# Substitutions in a nanobody against a C2 domain-containing protein

The target was a C2 domain-containing protein from Pentapetalae.

Target sequence: MENILGLIKLRIKRGTNLKACDTRTSDPYVFVTMAEQKLKTGVVKDNINPEWNEELTLYVSDVNIPVHLTVSDKDTFTVDDSMGDAEIDLKPYLQCVKMNLSDLPDGHVIKRVQPDRTNCLAEESNCIWKNGKVTQEMSLRLRNVKSGEITVEIEWVNLPDSKGLSEIEF

Starting nanobody, numbered sequentially along the chain: QLQLVESGGGLVQAGGSMRLSCAASRNVIAVYSGWHRQAPGKQRELVAKILFGRIHIADSVKGRFTISRDNTKNTVYLQMNSLKVEDTAVYYCAALAVDPMQDYWGQGTQVTVSS

Predicted structure:
């Protein structure tokens, strides 16, 4: 991890209409990977519409590596079951960050990212200027399952020693 | 509000040693702790850092400088050995806290290495 460009603050907000188990409670948590990094949220017991509202911090060395998320059902006595998975492509968001914008009104839309076959977006997701930062909230449709979405938000954080994205070409 | 205060700088002869300290005004969880320096007429450069618990030392000072953190005192240290005239600079400490995620910089401490 020697060429870290910066950090992503990943807020795992909530799940919606997650896969249900007919015979036991659903106790979802989110497992996040990006390259070698492995993070997870706490468990929300007995809820298919959980609100985690938890922030996870990832470092970014390669803008082409997606963030991978798996929603899992915690089981005390057996292996955890998958409730679906999704990916975040960071590149559209990081392009906005590289612009080094300033002095925009709160809520200004910098970029609109559309759902398509190459991403997991359930609906249009906007990169917006808020509180002096570029943020992107996303509703992600979970794959490998018949139902469920998760809502997340990302924000870039510069390291004090880093050139950030200045030398990165998208 | 978090404040970072550097101490330990001053005048030292080439070949000597010096330890800088950076004290935080309150207990904080930081993912980044580091030392930077700026020589006259030059851009600020990284000297050493601790990022997610891992130590990185700039090539220009590798083998001569070390960085450590004492979490009980909220203090980061830079041990400088075998000092050279080109190490003369203002040394700044920096931290990136987690909650809220924000960077903080000290005011700087002058290190002067005489021949």
């Amino acid at each position: 991890m020697e060429n870290i460009l910066g950090l992503i603050k990943l807020r795992i907000k909530r799940g919606t209409n997650l896969k249900a188990c007919d015979t036991r409670t659903s106790d979802p948590y989110v497992f996040v990977t990006m390259a070698e990094q492995k993070l997870k949220t706490g468990v929300v017991k007995d809820n298919i519409n959980p609100e985690w509202n938890e922030e996870l911090t990832l470092y970014v060395s390669d803008v082409n590596i997606p963030v991978h998320l798996t929603v899992s059902d915690k089981d005390t006595f057996t292996v955890d079951d998958s409730m679906g998975d999704a990916e975040i492509d960071l590149k559209p968001y990081l392009q906005c960050v590289k612009m080094n914008l300033s002095d925009l009104p709160d809520g200004h839309v910098i970029k609109r990212v559309q759902p398509d076959r190459t991403n997991c977006l359930a609906e249009e997701s906007n990169c917006i200027w808020k509180n002096g930062k570029v943020t992107q909230e996303m509703s992600l449709r979970l794959r490998n399952v018949k139902s469920g979405e998760i809502t997340v938000e990302i924000e870039w954080v510069n390291l004090p020693d880093s050139k950030g994205l200045s030398e990165i070409e998208f | 509000q978090l404040q970072l205060v550097e101490s330990g700088g001053g005048l030292v002869q080439a070949g000597g040693s010096m330890r800088l300290s950076c004290a935080a005004s309150r207990n904080v969880i930081a993912v980044y702790s580091g030392w930077h320096r700026q020589a006259p007429g030059k851009q600020r450069e990284l000297v050493a850092k601790i990022l997610f618990g891992r130590i990185h030392i700039a090539d220009s000072v590798k083998g001569r400088f070390t960085i450590s953190r004492d979490n009980t005192k909220n203090t980061v240290y830079l041990q400088m050995n075998s000092l050279k005239v080109e190490d003369t600079a203002v040394y700044y400490c920096a931290a990136l806290a987690v909650d809220p995620m924000q960077d903080y910089w000290g005011q700087g401490t002058q290190v002067t290495v005489s021949s």

Every structure and effect described here was computed, and none was measured.

1. Grafting L51V onto the starting nanobody improved its predicted grip on the target. This CDR2 position lay against target I4 and L159 with either side chain. Nearby, binder K49 gained hydrogen bonds to target N3 and the I4 backbone, although some packing on target D161 and V157 was lost. The shorter valine may have let the loop settle differently. This mutant became the current lead.

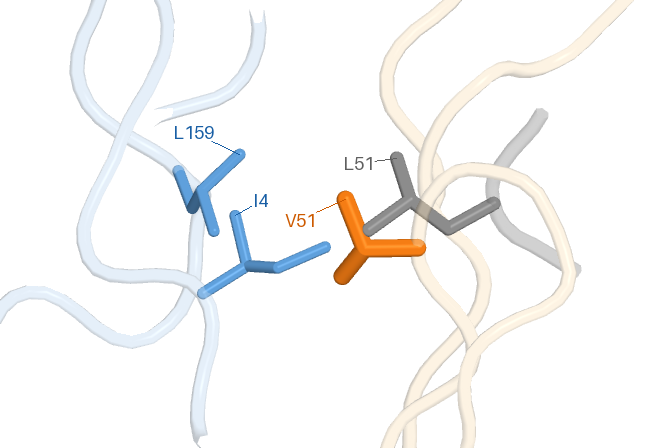
L51V beside target I4 and L159, with the old side chain gray, the new one orange and target residues blue. Throughout, dashed lines are the polar contacts of just the one model drawn; only those that persist from model to model count as bonds in the text.

2. Incorporating L96W in CDR3 was predicted to reduce affinity sharply. The leucine had rested on target P160, whereas the mutant had no reliable bound structure. The indole was probably too bulky for the space, and leucine stayed.

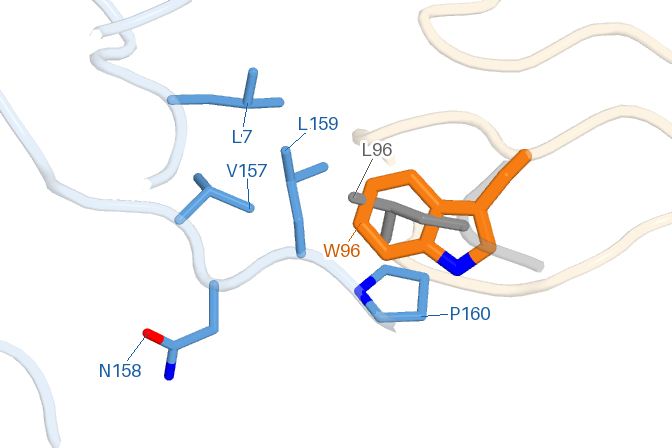
L96W with target L7 and V157 through P160.

3. What R54V and H56I produced together was far weaker predicted binding. In CDR2, R54 had lain against target I4 and Y59 and formed a salt bridge with E36, while H56 touched target N3. The mutant could not be placed with confidence, and the pair was dropped with neither substitution singled out.

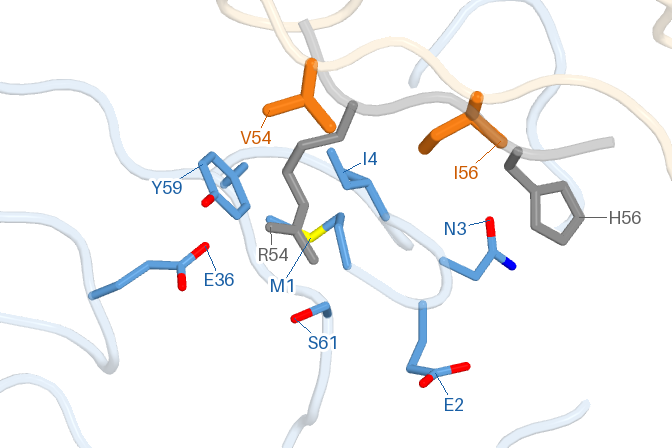
R54V and H56I near target N3, I4, E36 and Y59.

4. Grafting Y32H onto the current lead greatly loosened its modelled grip. The CDR1 tyrosine had covered target L159 and P160, and no convincing complex emerged with histidine. A smaller, more polar ring presumably suited that nonpolar patch poorly, so tyrosine remained.

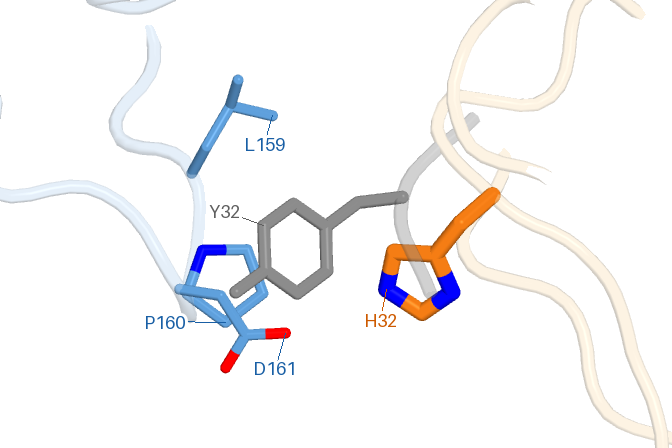
Y32H beside target L159, P160 and D161.

5. Incorporating I55G left predicted affinity about the same. The CDR2 isoleucine had only grazed target M1, and glycine made no lasting contact, suggesting that this side chain contributed little. The substitution was not carried forward.

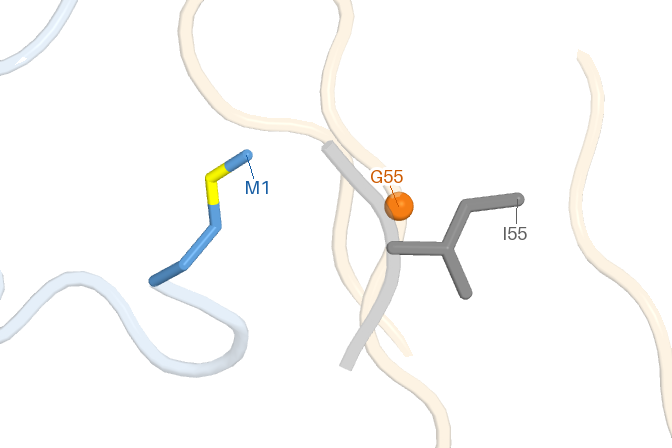
I55G near target M1.

6. Combining H56F with L96I produced weaker predicted binding. Binder residue 56 traded target N3 for M1, E2 and I4, and residue 96 reached target L159 as well as P160. However, binder K49 lost its hydrogen bonds to target N3 and the I4 backbone, which may have outweighed the added packing. The current lead stood.

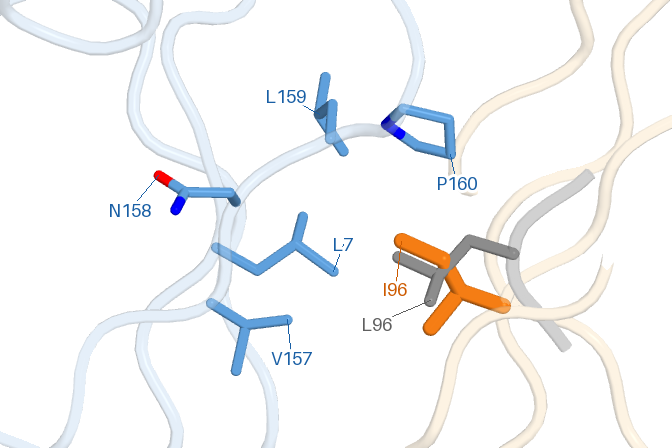
L96I with target L7 and V157 through P160.

7. Grafting F52V and L96T onto the current lead severely loosened its predicted hold. F52 in CDR2 had spanned target L7, T57 and Y59, and binder L96 had met target P160. Both substitutions removed nonpolar surface, a plausible cost, but there was no trustworthy complex to inspect. Neither was kept.

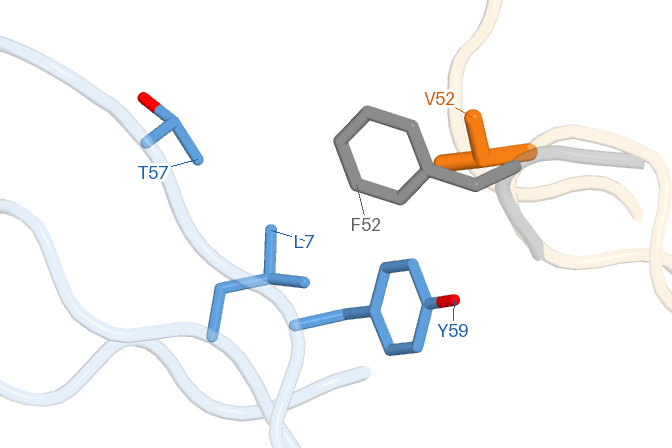
F52V laid onto the earlier design's pose, with target L7, T57 and Y59.

8. Incorporating F52L and H56F was predicted to boost affinity. Binder L52 lay along the target strand at T57, L58 and Y59, giving up target L7, which binder V31 picked up. Binder F56 again exchanged target N3 for M1, E2 and I4. Binder Y32 also gained a hydrogen bond to target D161, while binder K49 lost its bond to the target I4 backbone. The pair seemed to improve the fit across CDR1 and CDR2, and both entered the current lead.

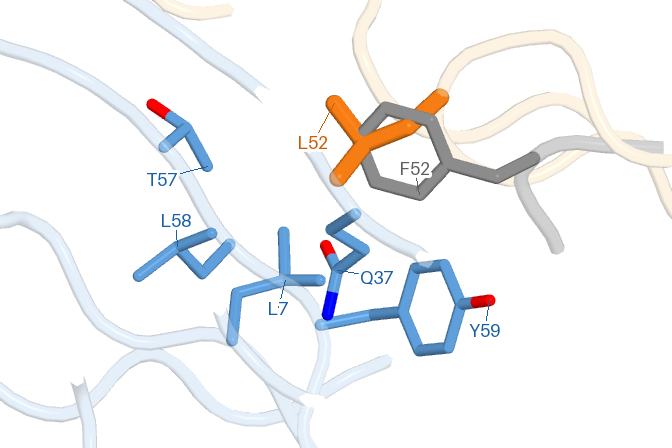
F52L among target L7, Q37, T57, L58 and Y59.

9. What L96I produced on its own was tighter predicted binding, and it was kept. Isoleucine preserved the contacts with target V157 and P160 and added L159, so its branching apparently suited this nonpolar stretch. This mutant differed from mutant 6 only by F52L, which showed that leucine was favored over phenylalanine at binder position 52 in this background.

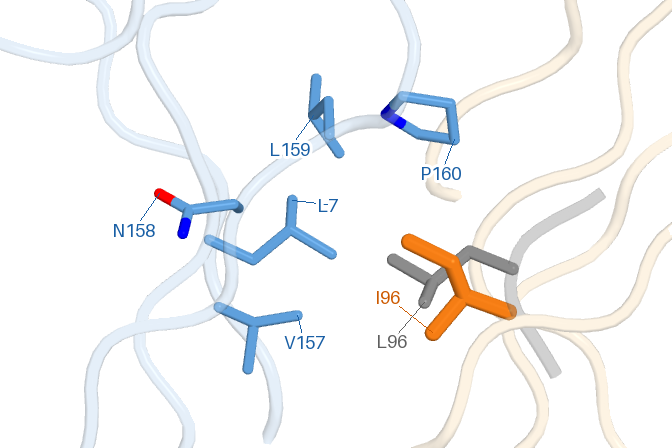
L96I beside target L7, V157, N158, L159 and P160.

10. Grafting Y32L onto the current lead greatly weakened its computed grip. The tyrosine had packed against target L159, P160 and D161 and hydrogen-bonded to D161. Leucine offered neither ring nor hydroxyl, which may be why no dependable binding mode appeared. It was discarded.

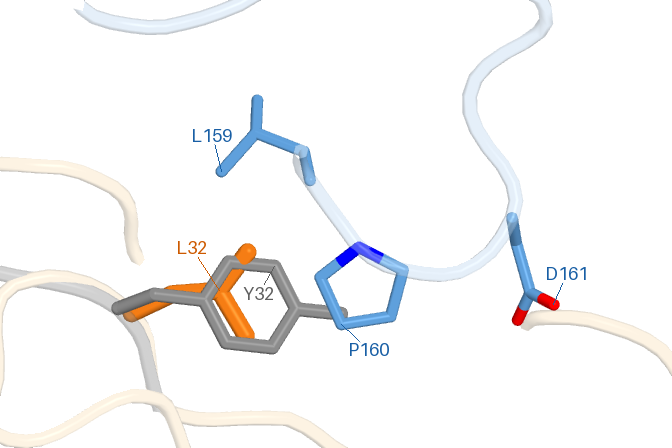
Y32L with target L159, P160 and D161.

11. Incorporating Y32F and F56N cut predicted affinity steeply, and the nanobody's placement became uncertain. Y32F removed the hydroxyl that bonded to target D161, while F56N put a polar amide where a ring had covered target M1 and I4. Either could have been responsible, so the value of the hydroxyl alone stayed unresolved. Both were dropped.

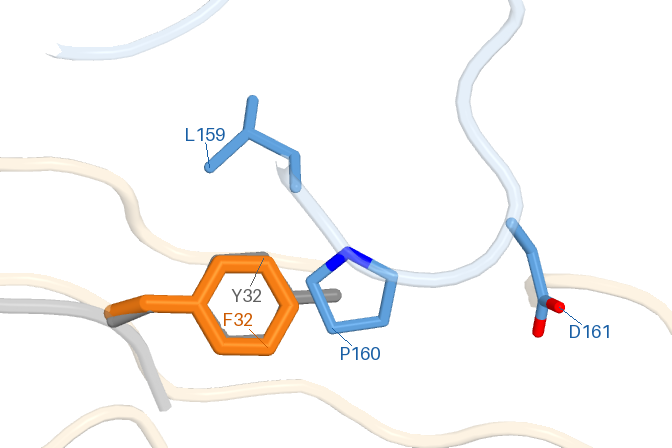
Y32F near target L159, P160 and D161.

12. What V31Y and D103N produced was weaker modelled binding. In CDR1, tyrosine touched target L7 and T57, just as valine had. In CDR3, residue 103 went from skimming target N158 and P160 to resting on P160, which binder A94 also reached. These contacts did not explain the decline, and the pair was set aside.

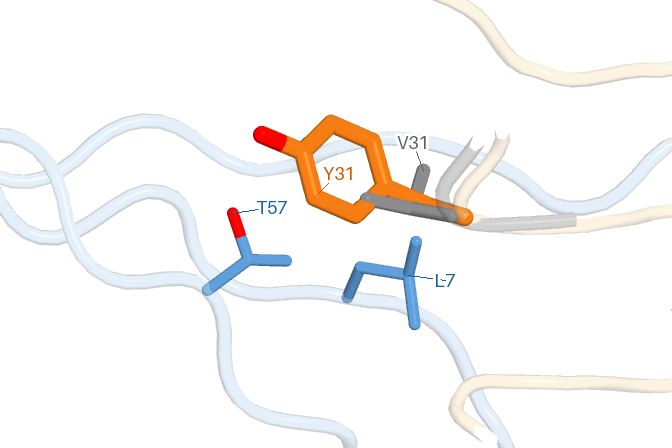
V31Y beside target L7 and T57.

13. Grafting R54L and D103T onto the current lead improved its predicted grip, and both were carried forward. Binder L54 still leaned on target Y59, without the arginine's hydrogen bond, and T103 brushed target N158 and P160 as lightly as aspartate had. The contacts gave no clear reason for the gain. Shedding charges may have made these positions cheaper to desolvate, but neither substitution was tested alone.

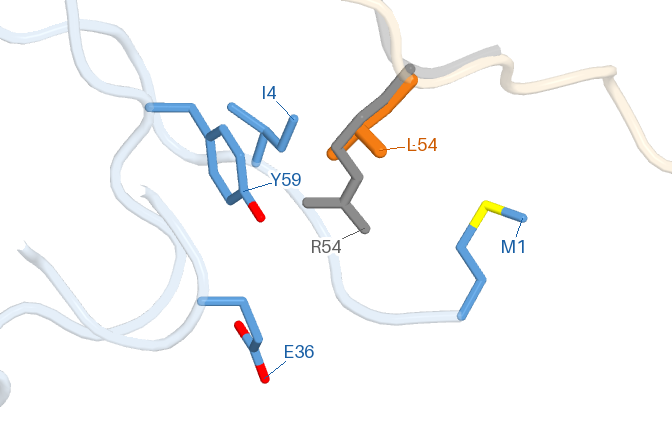
R54L with target M1, I4, E36 and Y59.

14. Incorporating K49L was predicted to reduce affinity. The CDR2 lysine had formed a salt bridge with target D161, whereas leucine made no persistent contact. Binder Y32 and L46 lost touch with D161 too. Framework R44 and H36 supplied a new salt bridge and hydrogen bond to that aspartate, but these apparently did not compensate. Lysine stayed.

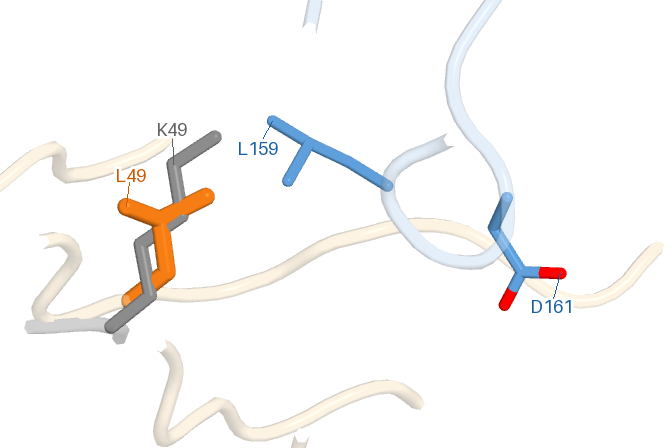
K49L near target L159 and D161.

15. Together, Y32I and V51T produced much weaker predicted binding, with no credible complex. Y32I removed the ring over target L159 and P160 and the hydroxyl directed at D161, while V51T put a polar group where valine had met target I4. Mutants 4 and 10 suggested that losing tyrosine could have sufficed, though threonine may have contributed. Neither was retained.

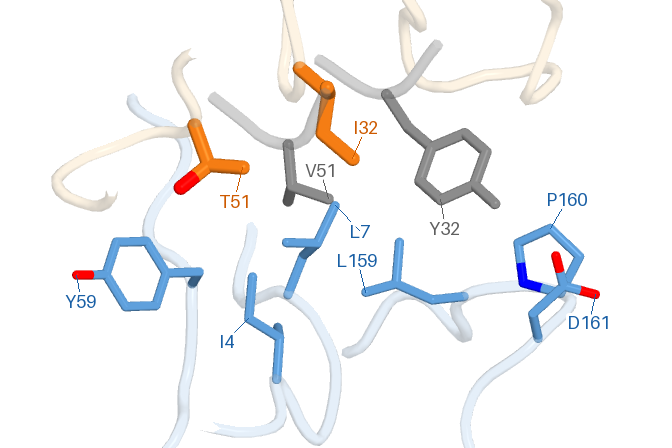
Y32I and V51T with target I4, L7, Y59 and L159 through D161.

16. Grafting V31P onto the current lead left its predicted grip essentially unchanged. Proline held on to target T57 but not L7. Elsewhere, binder T103 settled against target P160 and binder F56 let go of target I4. Position 31 seemed to tolerate another compact nonpolar residue, but valine was kept.

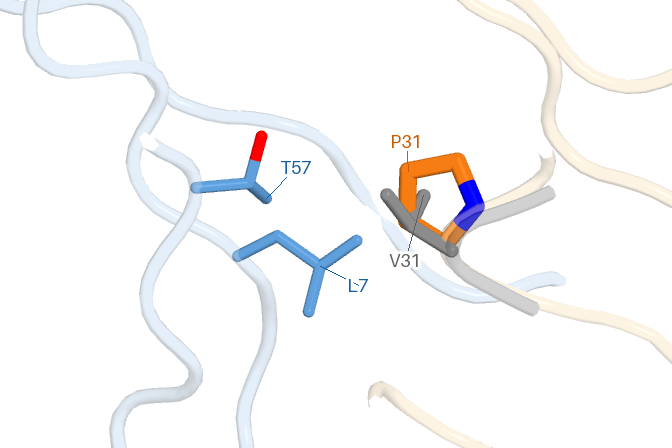
V31P beside target L7 and T57.

17. Incorporating I96D was predicted to reduce affinity drastically. Isoleucine had nestled among target V157, L159 and P160, and the mutant had no well-defined bound position. Burying a carboxylate among those nonpolar side chains would probably have been costly. The current lead was unchanged.

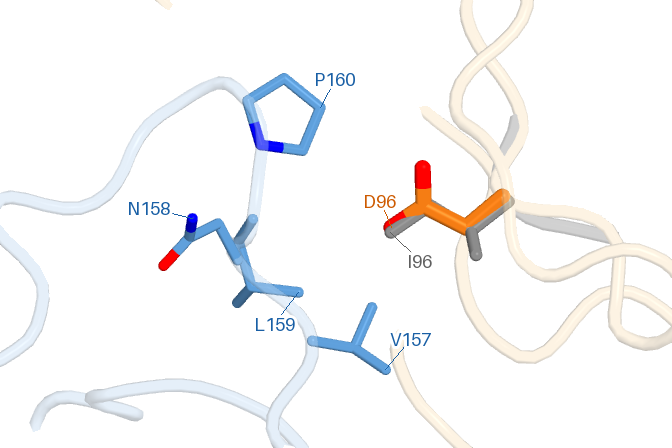
I96D laid onto the earlier design's pose, with target V157 through P160.

The best design overall was mutant 13, carrying L51V, F52L, R54L, H56F, L96I and D103T. It was predicted to bind far better than the starting nanobody, and its interface was modelled with confidence.

Final sequence: QLQLVESGGGLVQAGGSMRLSCAASRNVIAVYSGWHRQAPGKQRELVAKIVLGLIFIADSVKGRFTISRDNTKNTVYLQMNSLKVEDTAVYYCAAIAVDPMQTYWGQGTQVTVSS

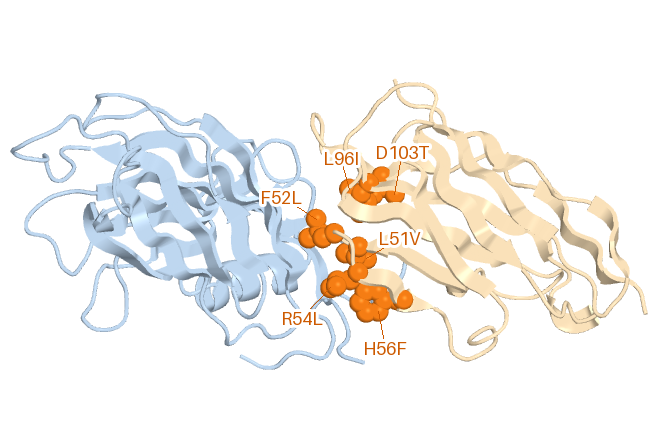
The final complex, with the target pale blue, the binder pale orange and side chains that differ from the start as orange spheres.

The predictions favored a binder that met target V157 through D161 with both nonpolar packing and polar partners for the aspartate. That meant tyrosine at binder position 32, covering target L159 and P160 and bonding to D161, and lysine at 49 for the salt bridge. Position 96 called for a medium-sized aliphatic residue, with isoleucine preferred once L52 and F56 were present. Binder H36, L46, M101 and W105 also touched this stretch but were never varied.

Across the rest of CDR2, the favored combination was nonpolar: valine at 51 against target I4, leucines at 52 and 54 on the target strand bearing Y59, and phenylalanine at 56 over target M1 and I4. Binder position 31 accepted valine or proline, and 55 tolerated glycine. The predictions argued against replacing binder Y32, giving up the charge of K49, or putting a bulky ring or an acid at 96.